Interviewer: The target is a STAS/SEC14 domain-containing protein from Cytophagales.

Target sequence: MTETIYSNELITQTGNPYFTIEAKEGENFIRATWTGFINVERAKKGILEEIAAIQKTGITNLLVDNRKQTGPFPKEIDQWVTEEITPKLEALGGAKFAQILSSNVFTEVSAKNMANNEDVNDQQAISMANFANEEDALKWLIG

Starting minibinder: DDDSPYHSPLLLLFVMSVARRRRGRLRAALAAGDRRRVRRILRRVRRRVRRQLGGRVPDATLRHYADVVRDHSLRRARREAAAA

Backbone model:
């Protein structure tokens, strides 16, 4: 039995959740779930909640479940992401993201092979991988 | 029912992270108007992202994020020039 140490929920005007986030004691990852259509306002609020969860818990392994999300994130946030979110994550020392995708976006998880044939010494603050199911995502994320 | 390229802030953040050490050289190339060097640097960023994520990332998505990295670097170069 694990206790919740962080939890938040963002809802639409009609009371439907579009973003939930939680962390449980001892699990060593944050779970973020996106649901439905995500406009610019919703995208920014949810992304900031992911940052806040990292800041509050100190956990930098994120399981991001996009399976119930309708369509892509709006491209209009890209400049904001590069200007505002990138430096925040870099200041936190980076993060590791396992993204679970719906079959409507990808039919196969590309993150199955995380190893390169070369040993590259470039340090990367942000790691990510895509998966089709939670079991594979968690295995990669926290081993 | 057609699959579309998936645009994700996580992928953009990852591309920015891969580009981290190259952003200074990219800014310099942009300031110099060296379009060949800009293209070469961005091609290397795309290649590195693809190697780490495998072949599953659509080319159009990688080109878009490379363009976002270029535009970010150009804005930085212009701000730095204005502050000098």

Designer: All structures and binding changes here are computer predictions, not laboratory measurements.

Interviewer: Does the binder with P9→G hold the target more tightly or more loosely than the starting design?

Designer: Far more loosely, by prediction, so the start remains the current lead. The proline, in the binder's first helix, nestles against target I47, F73 and I77. Glycine only grazes F73. Losing that nonpolar ring probably costs both packing and backbone rigidity.

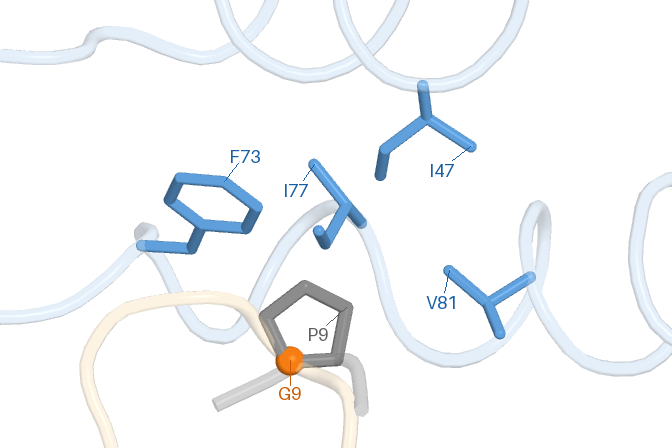
P9→G near target I47, F73 and I77, with the old side chain gray, the new orange and target residues blue. These views use one predicted model apiece and draw its polar contacts as dashes; the text follows the consensus of the predictions, so the two can differ.

Interviewer: Does F14→L hurt binding?

Designer: No, it is predicted to help, and this design becomes the current lead. The first-helix phenylalanine lies across target I126, S127 and M128, while leucine keeps only M128. Binder R48, R51 and Q52 also engage target D119, and some salt bridges to target D122 disappear. The smaller residue may let its surroundings settle differently.

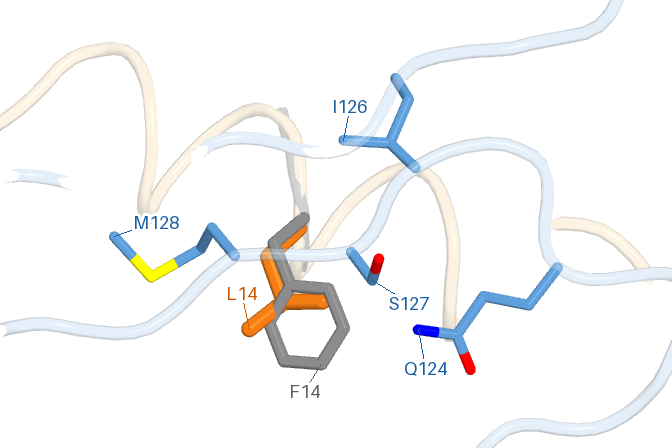
F14→L beside target I126, S127 and M128.

Interviewer: Does L13→T raise, lower or preserve binding?

Designer: It lowers predicted binding, so leucine stays. From the first helix, leucine reaches target V81, I85, T86, L89 and I126, whereas threonine reaches only L89. Binder S17 also loses its hydrogen bonds to the target backbone. Threonine seems too short and polar for this greasy patch.

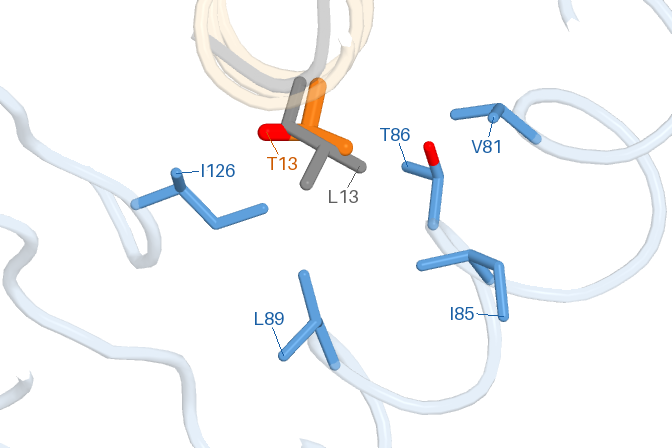
L13→T among target V81, I85, T86, L89 and I126.

Interviewer: Is binding tighter or looser with L10→Y?

Designer: Tighter in the model, and the edit joins the current lead. This first-helix leucine touches target V64, F97, Q99 and M128. Tyrosine gives up M128, adds packing against target E50 and F73, and hydrogen-bonds to target W34 and E50. A ring tipped with a hydroxyl appears to suit a nonpolar pocket with polar partners at its end.

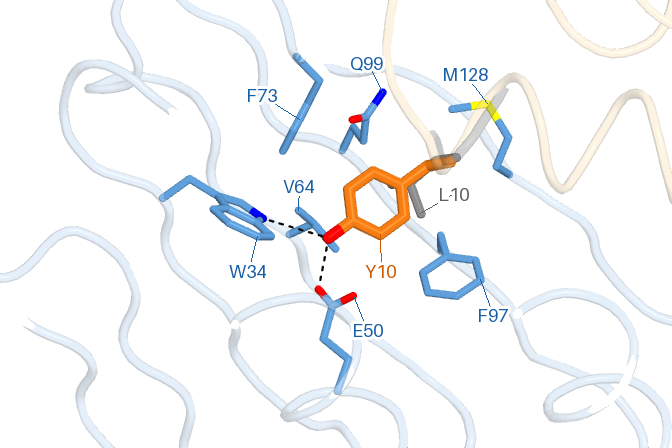
L10→Y with target W34, E50, V64, F73 and F97.

Interviewer: Does H7→G weaken binding?

Designer: No, predicted binding is essentially unchanged, and the current lead stands. The loop histidine rests against target K75, while glycine just brushes target P72 and F73. The K75 contact looks dispensable, though new contacts elsewhere may compensate.

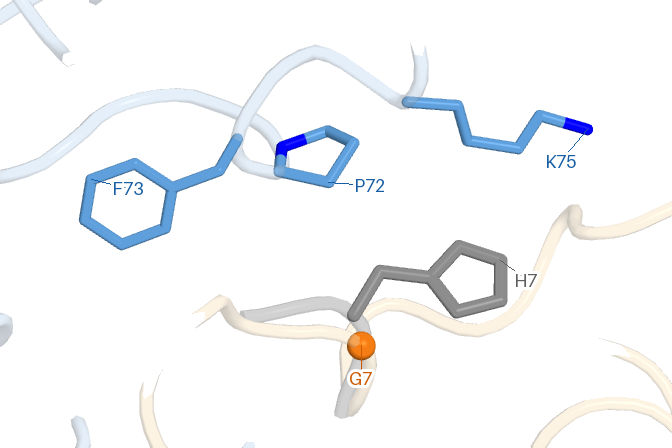
H7→G near target P72, F73 and K75.

Interviewer: What does Y10→S do to binding?

Designer: It lowers computed binding, so tyrosine stays. Serine touches target F97 and M128 and hydrogen-bonds to target Q99, but loses the bonds to target W34 and E50. It probably leaves much of the pocket empty.

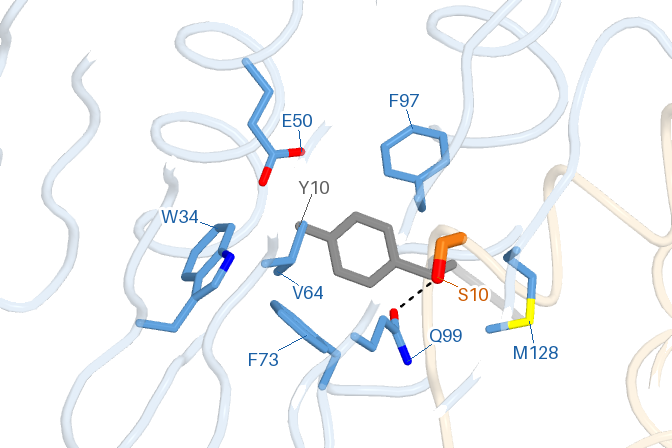
Y10→S with target W34, E50, F97, Q99 and M128.

Interviewer: Does the L14→N design bind more tightly or more loosely than the current lead?

Designer: Neither; it is expected to bind about as well, and leucine is retained. Both residues lie against target S127 and M128 in this comparison, and asparagine adds a hydrogen bond to target Q124. The position apparently accepts a medium-sized side chain, polar or not.

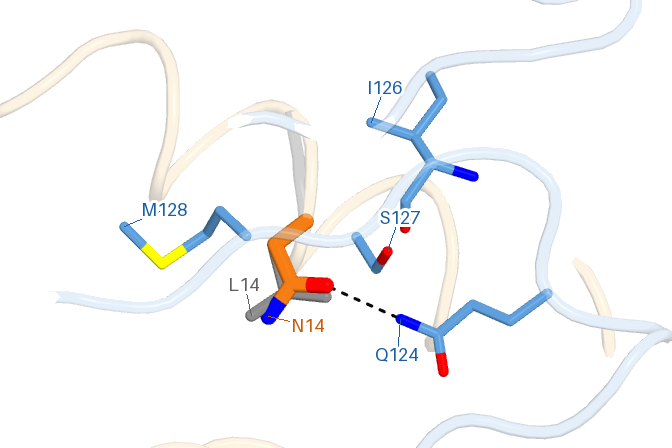
L14→N beside target Q124, S127 and M128.

Interviewer: Does R21→F hurt?

Designer: No, modelled binding hardly moves, and the edit is left out. The first-helix arginine skims target N121 and Q123, while phenylalanine settles against those and target Q124. An aromatic ring may gain little on such a polar loop.

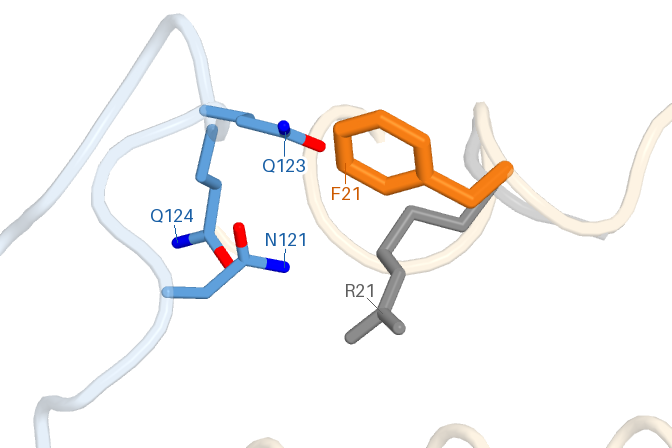
R21→F near target N121, Q123 and Q124.

Interviewer: Does P9→W raise, lower or preserve binding?

Designer: It preserves predicted binding, and proline stays. Tryptophan keeps the contacts with target I47, F73 and I77 and extends to E50 and V81. However, binder L13 loses touch with target V81 and I85, so gains and losses may cancel.

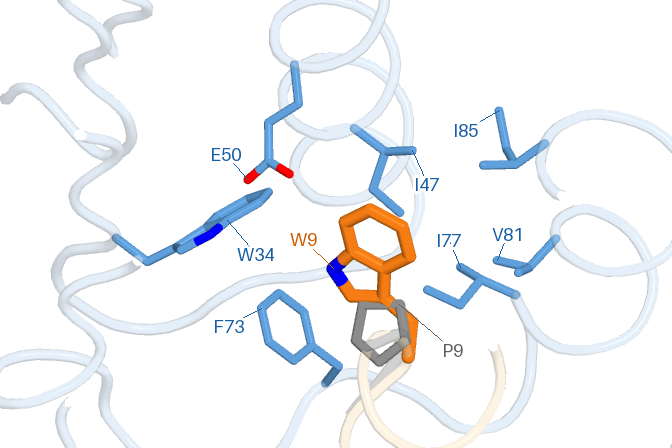
P9→W among target I47, E50, F73, I77 and V81.

Interviewer: Is the Y65→H design a tighter or looser binder?

Designer: Neither, by prediction, so the current lead holds. This third-helix tyrosine only grazes target D78, and histidine makes no lasting contact. The position seems peripheral.

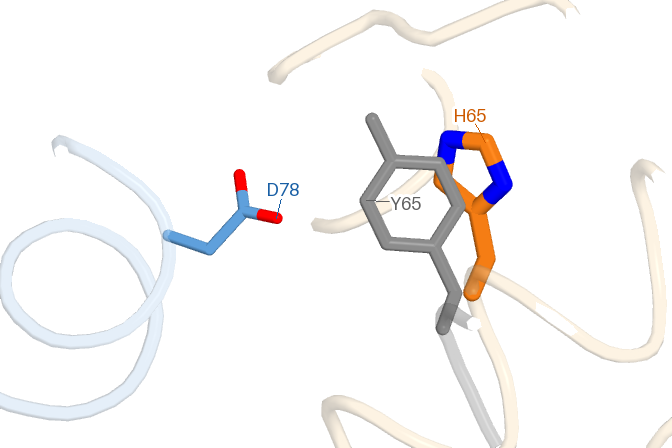
Y65→H near target D78.

Interviewer: Does L11→I harm binding?

Designer: No, it helps in the prediction and enters the current lead. The first-helix leucine scarcely reaches target M128, whereas isoleucine sits against it. Binder Y6 also gains contact with target P72 and V105. Branching nearer the backbone may give a snugger fit.

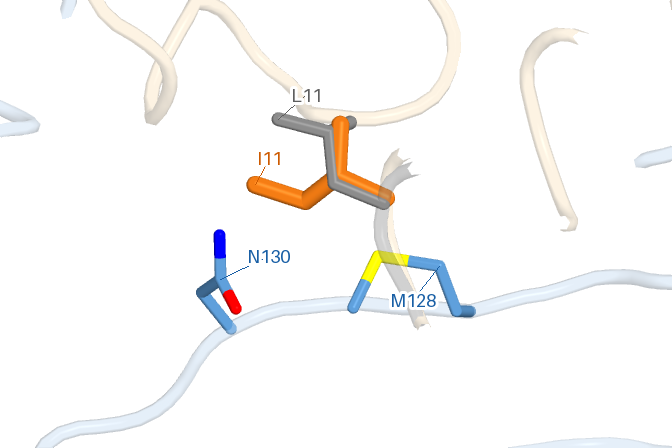
L11→I beside target M128 and N130.

Interviewer: How does S8→F affect binding?

Designer: It lowers modelled binding, so serine stays. Just ahead of the first helix, serine hydrogen-bonds to target Q99. Phenylalanine trades that bond for contact with target N66, F73, Q99, L101 and V105, while binder Y10 loses target F73 and binder L13 loses target I85. The bulk may unsettle neighbouring anchors.

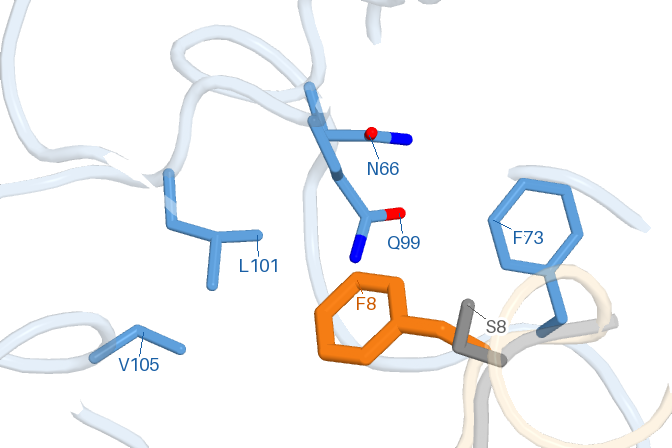
S8→F among target N66, F73, Q99, L101 and V105.

Interviewer: Does P58→L tighten or loosen binding?

Designer: Neither; computed binding is about the same, and proline remains. Either residue leans on target V109 from a binder loop, suggesting that both supply enough nonpolar surface.

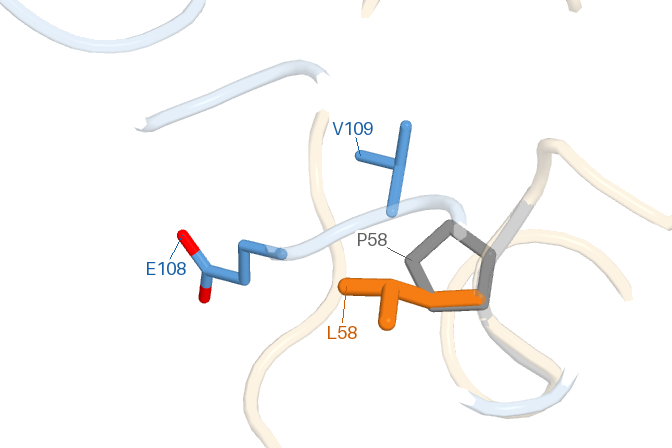
P58→L beside target E108 and V109.

Interviewer: Does V18→P hurt binding?

Designer: Yes, severely in the prediction, and it is dropped. Valine only brushes target Q124, and proline has no stable contact, yet the binder shifts on the target. Lacking a backbone amide hydrogen, proline probably distorts the first helix here, unlike at position 9, where that helix begins.

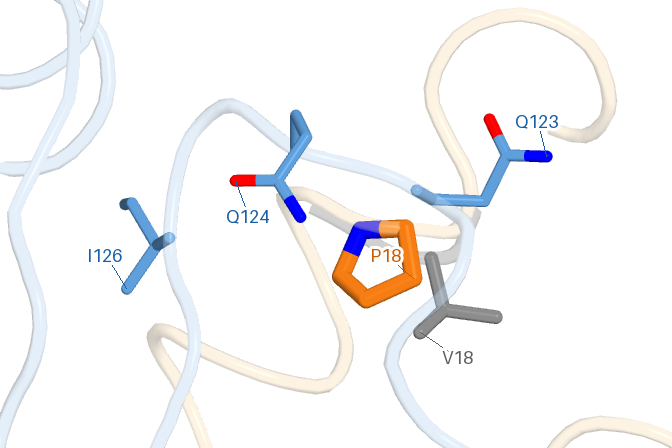
V18→P near target Q123, Q124 and I126.

Interviewer: Does S8→H raise, lower or preserve binding?

Designer: It lowers predicted binding sharply, so serine stays again. Histidine still hydrogen-bonds to target Q99 and adds packing against it and target F73. Since phenylalanine also fares poorly, small size may matter here, although the contacts don't explain why histidine costs so much.

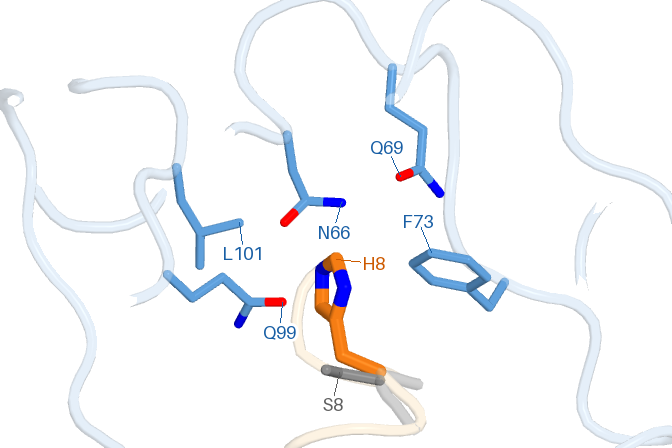
S8→H with target N66, F73 and Q99.

Interviewer: Is binding tighter or looser with Y10→K?

Designer: Looser in the model, so tyrosine is kept. Lysine forms a salt bridge with target E50 and touches F97 and Q99, but loses the hydrogen bond to target W34 and the packing against V64 and F73. Charge pairing apparently cannot replace the ring and its hydroxyl.

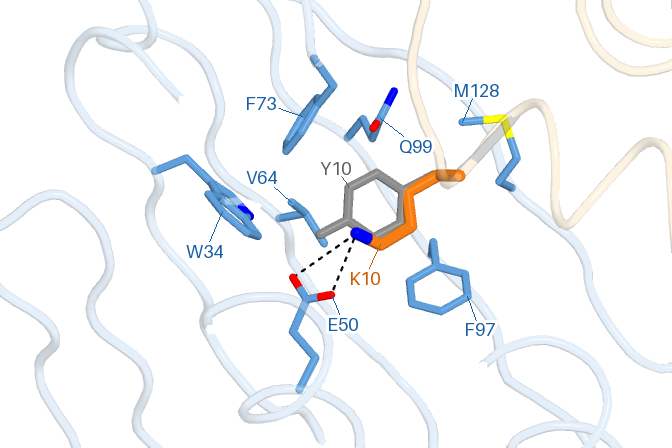
Y10→K with target W34, E50, V64, F73 and F97.

Interviewer: Does R75→E weaken binding?

Designer: No, expected binding is essentially unchanged, and the current lead stands. The third-helix arginine lies against target Q79 and pairs with target E83. Glutamate does neither, and binder H72 and R79 lose their bonds to E83 too. These polar links may contribute little because water competes for them.

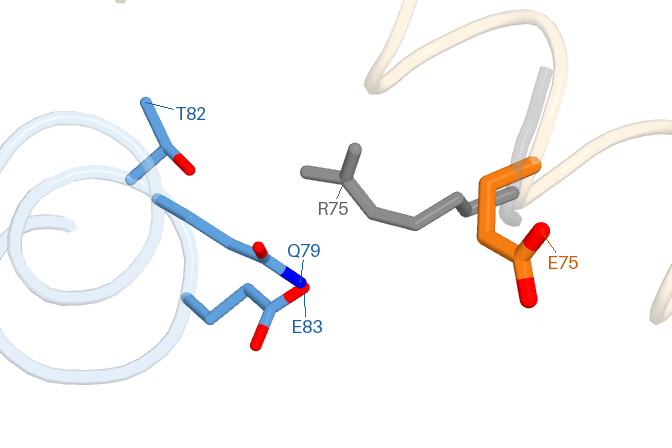
R75→E near target Q79, T82 and E83.

Interviewer: What happens to binding with Y65→D?

Designer: It is preserved in the prediction, and tyrosine remains. A glancing contact with target D78 gives way to a nearby like charge. Any repulsion seems minor, as fits a peripheral position.

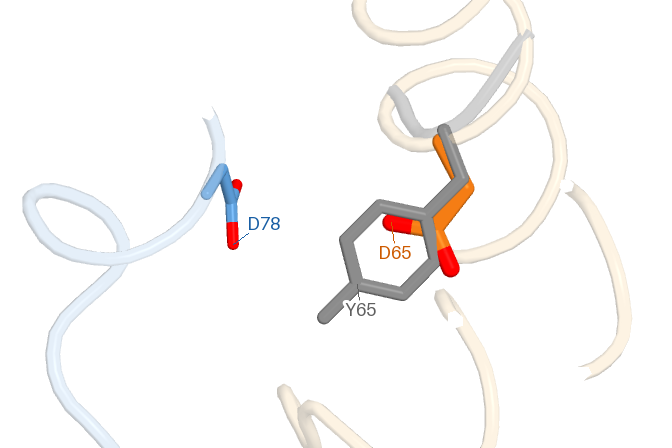
Y65→D near target D78.

Interviewer: Does the H7→Y design bind more tightly or more loosely?

Designer: Neither; it is predicted to bind about as well, so histidine stays. Both residues touch target K75 and make a backbone hydrogen bond with target F73. Tyrosine adds target P72, but side-chain identity again seems to matter little here.

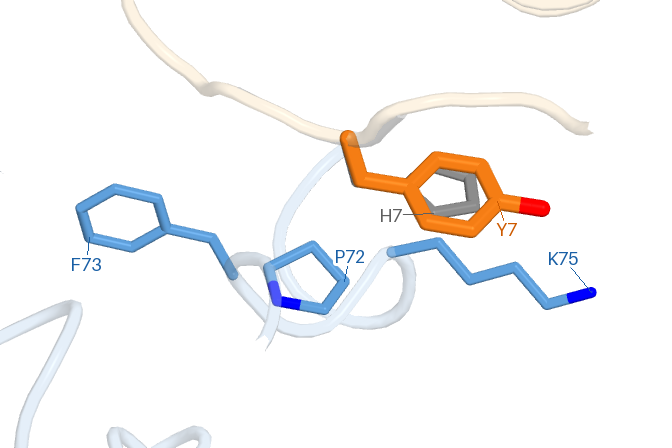
H7→Y near target P72, F73 and K75.

Interviewer: Which design comes out best overall?

Designer: The one carrying F14→L, L10→Y and L11→I. It is predicted to bind far better than the start, with a confidently modelled interface.

Final sequence: DDDSPYHSPYILLLVMSVARRRRGRLRAALAAGDRRRVRRILRRVRRRVRRQLGGRVPDATLRHYADVVRDHSLRRARREAAAA

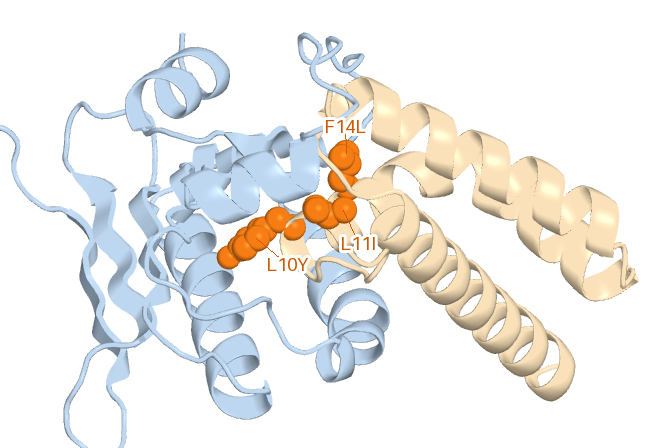
The final complex, with the target pale blue, the binder pale orange and side chains that differ from the start as orange spheres.

Interviewer: What does this target want from a binder?

Designer: The predictions favor an intact first helix with well-fitted, mostly nonpolar side chains. At binder position 10 they prefer tyrosine, which fills the pocket while hydrogen-bonding to target W34 and E50. Position 13 suits leucine against the patch around target I85 and L89, and position 9 needs nonpolar bulk, from proline or tyrosine's larger aromatic cousin tryptophan. Beside target M128, they favor isoleucine at binder position 11 and a medium-sized residue, leucine or asparagine, at 14. Position 8 does best as a small serine bonded to target Q99.

They disfavor bulky rings at binder position 8, glycine at 9, serine or lysine at 10, threonine at 13 and proline within the helix at 18. The edits at 7, 21, 58, 65 and 75 make little predicted difference, so an added contact or salt bridge should not be assumed to improve a design.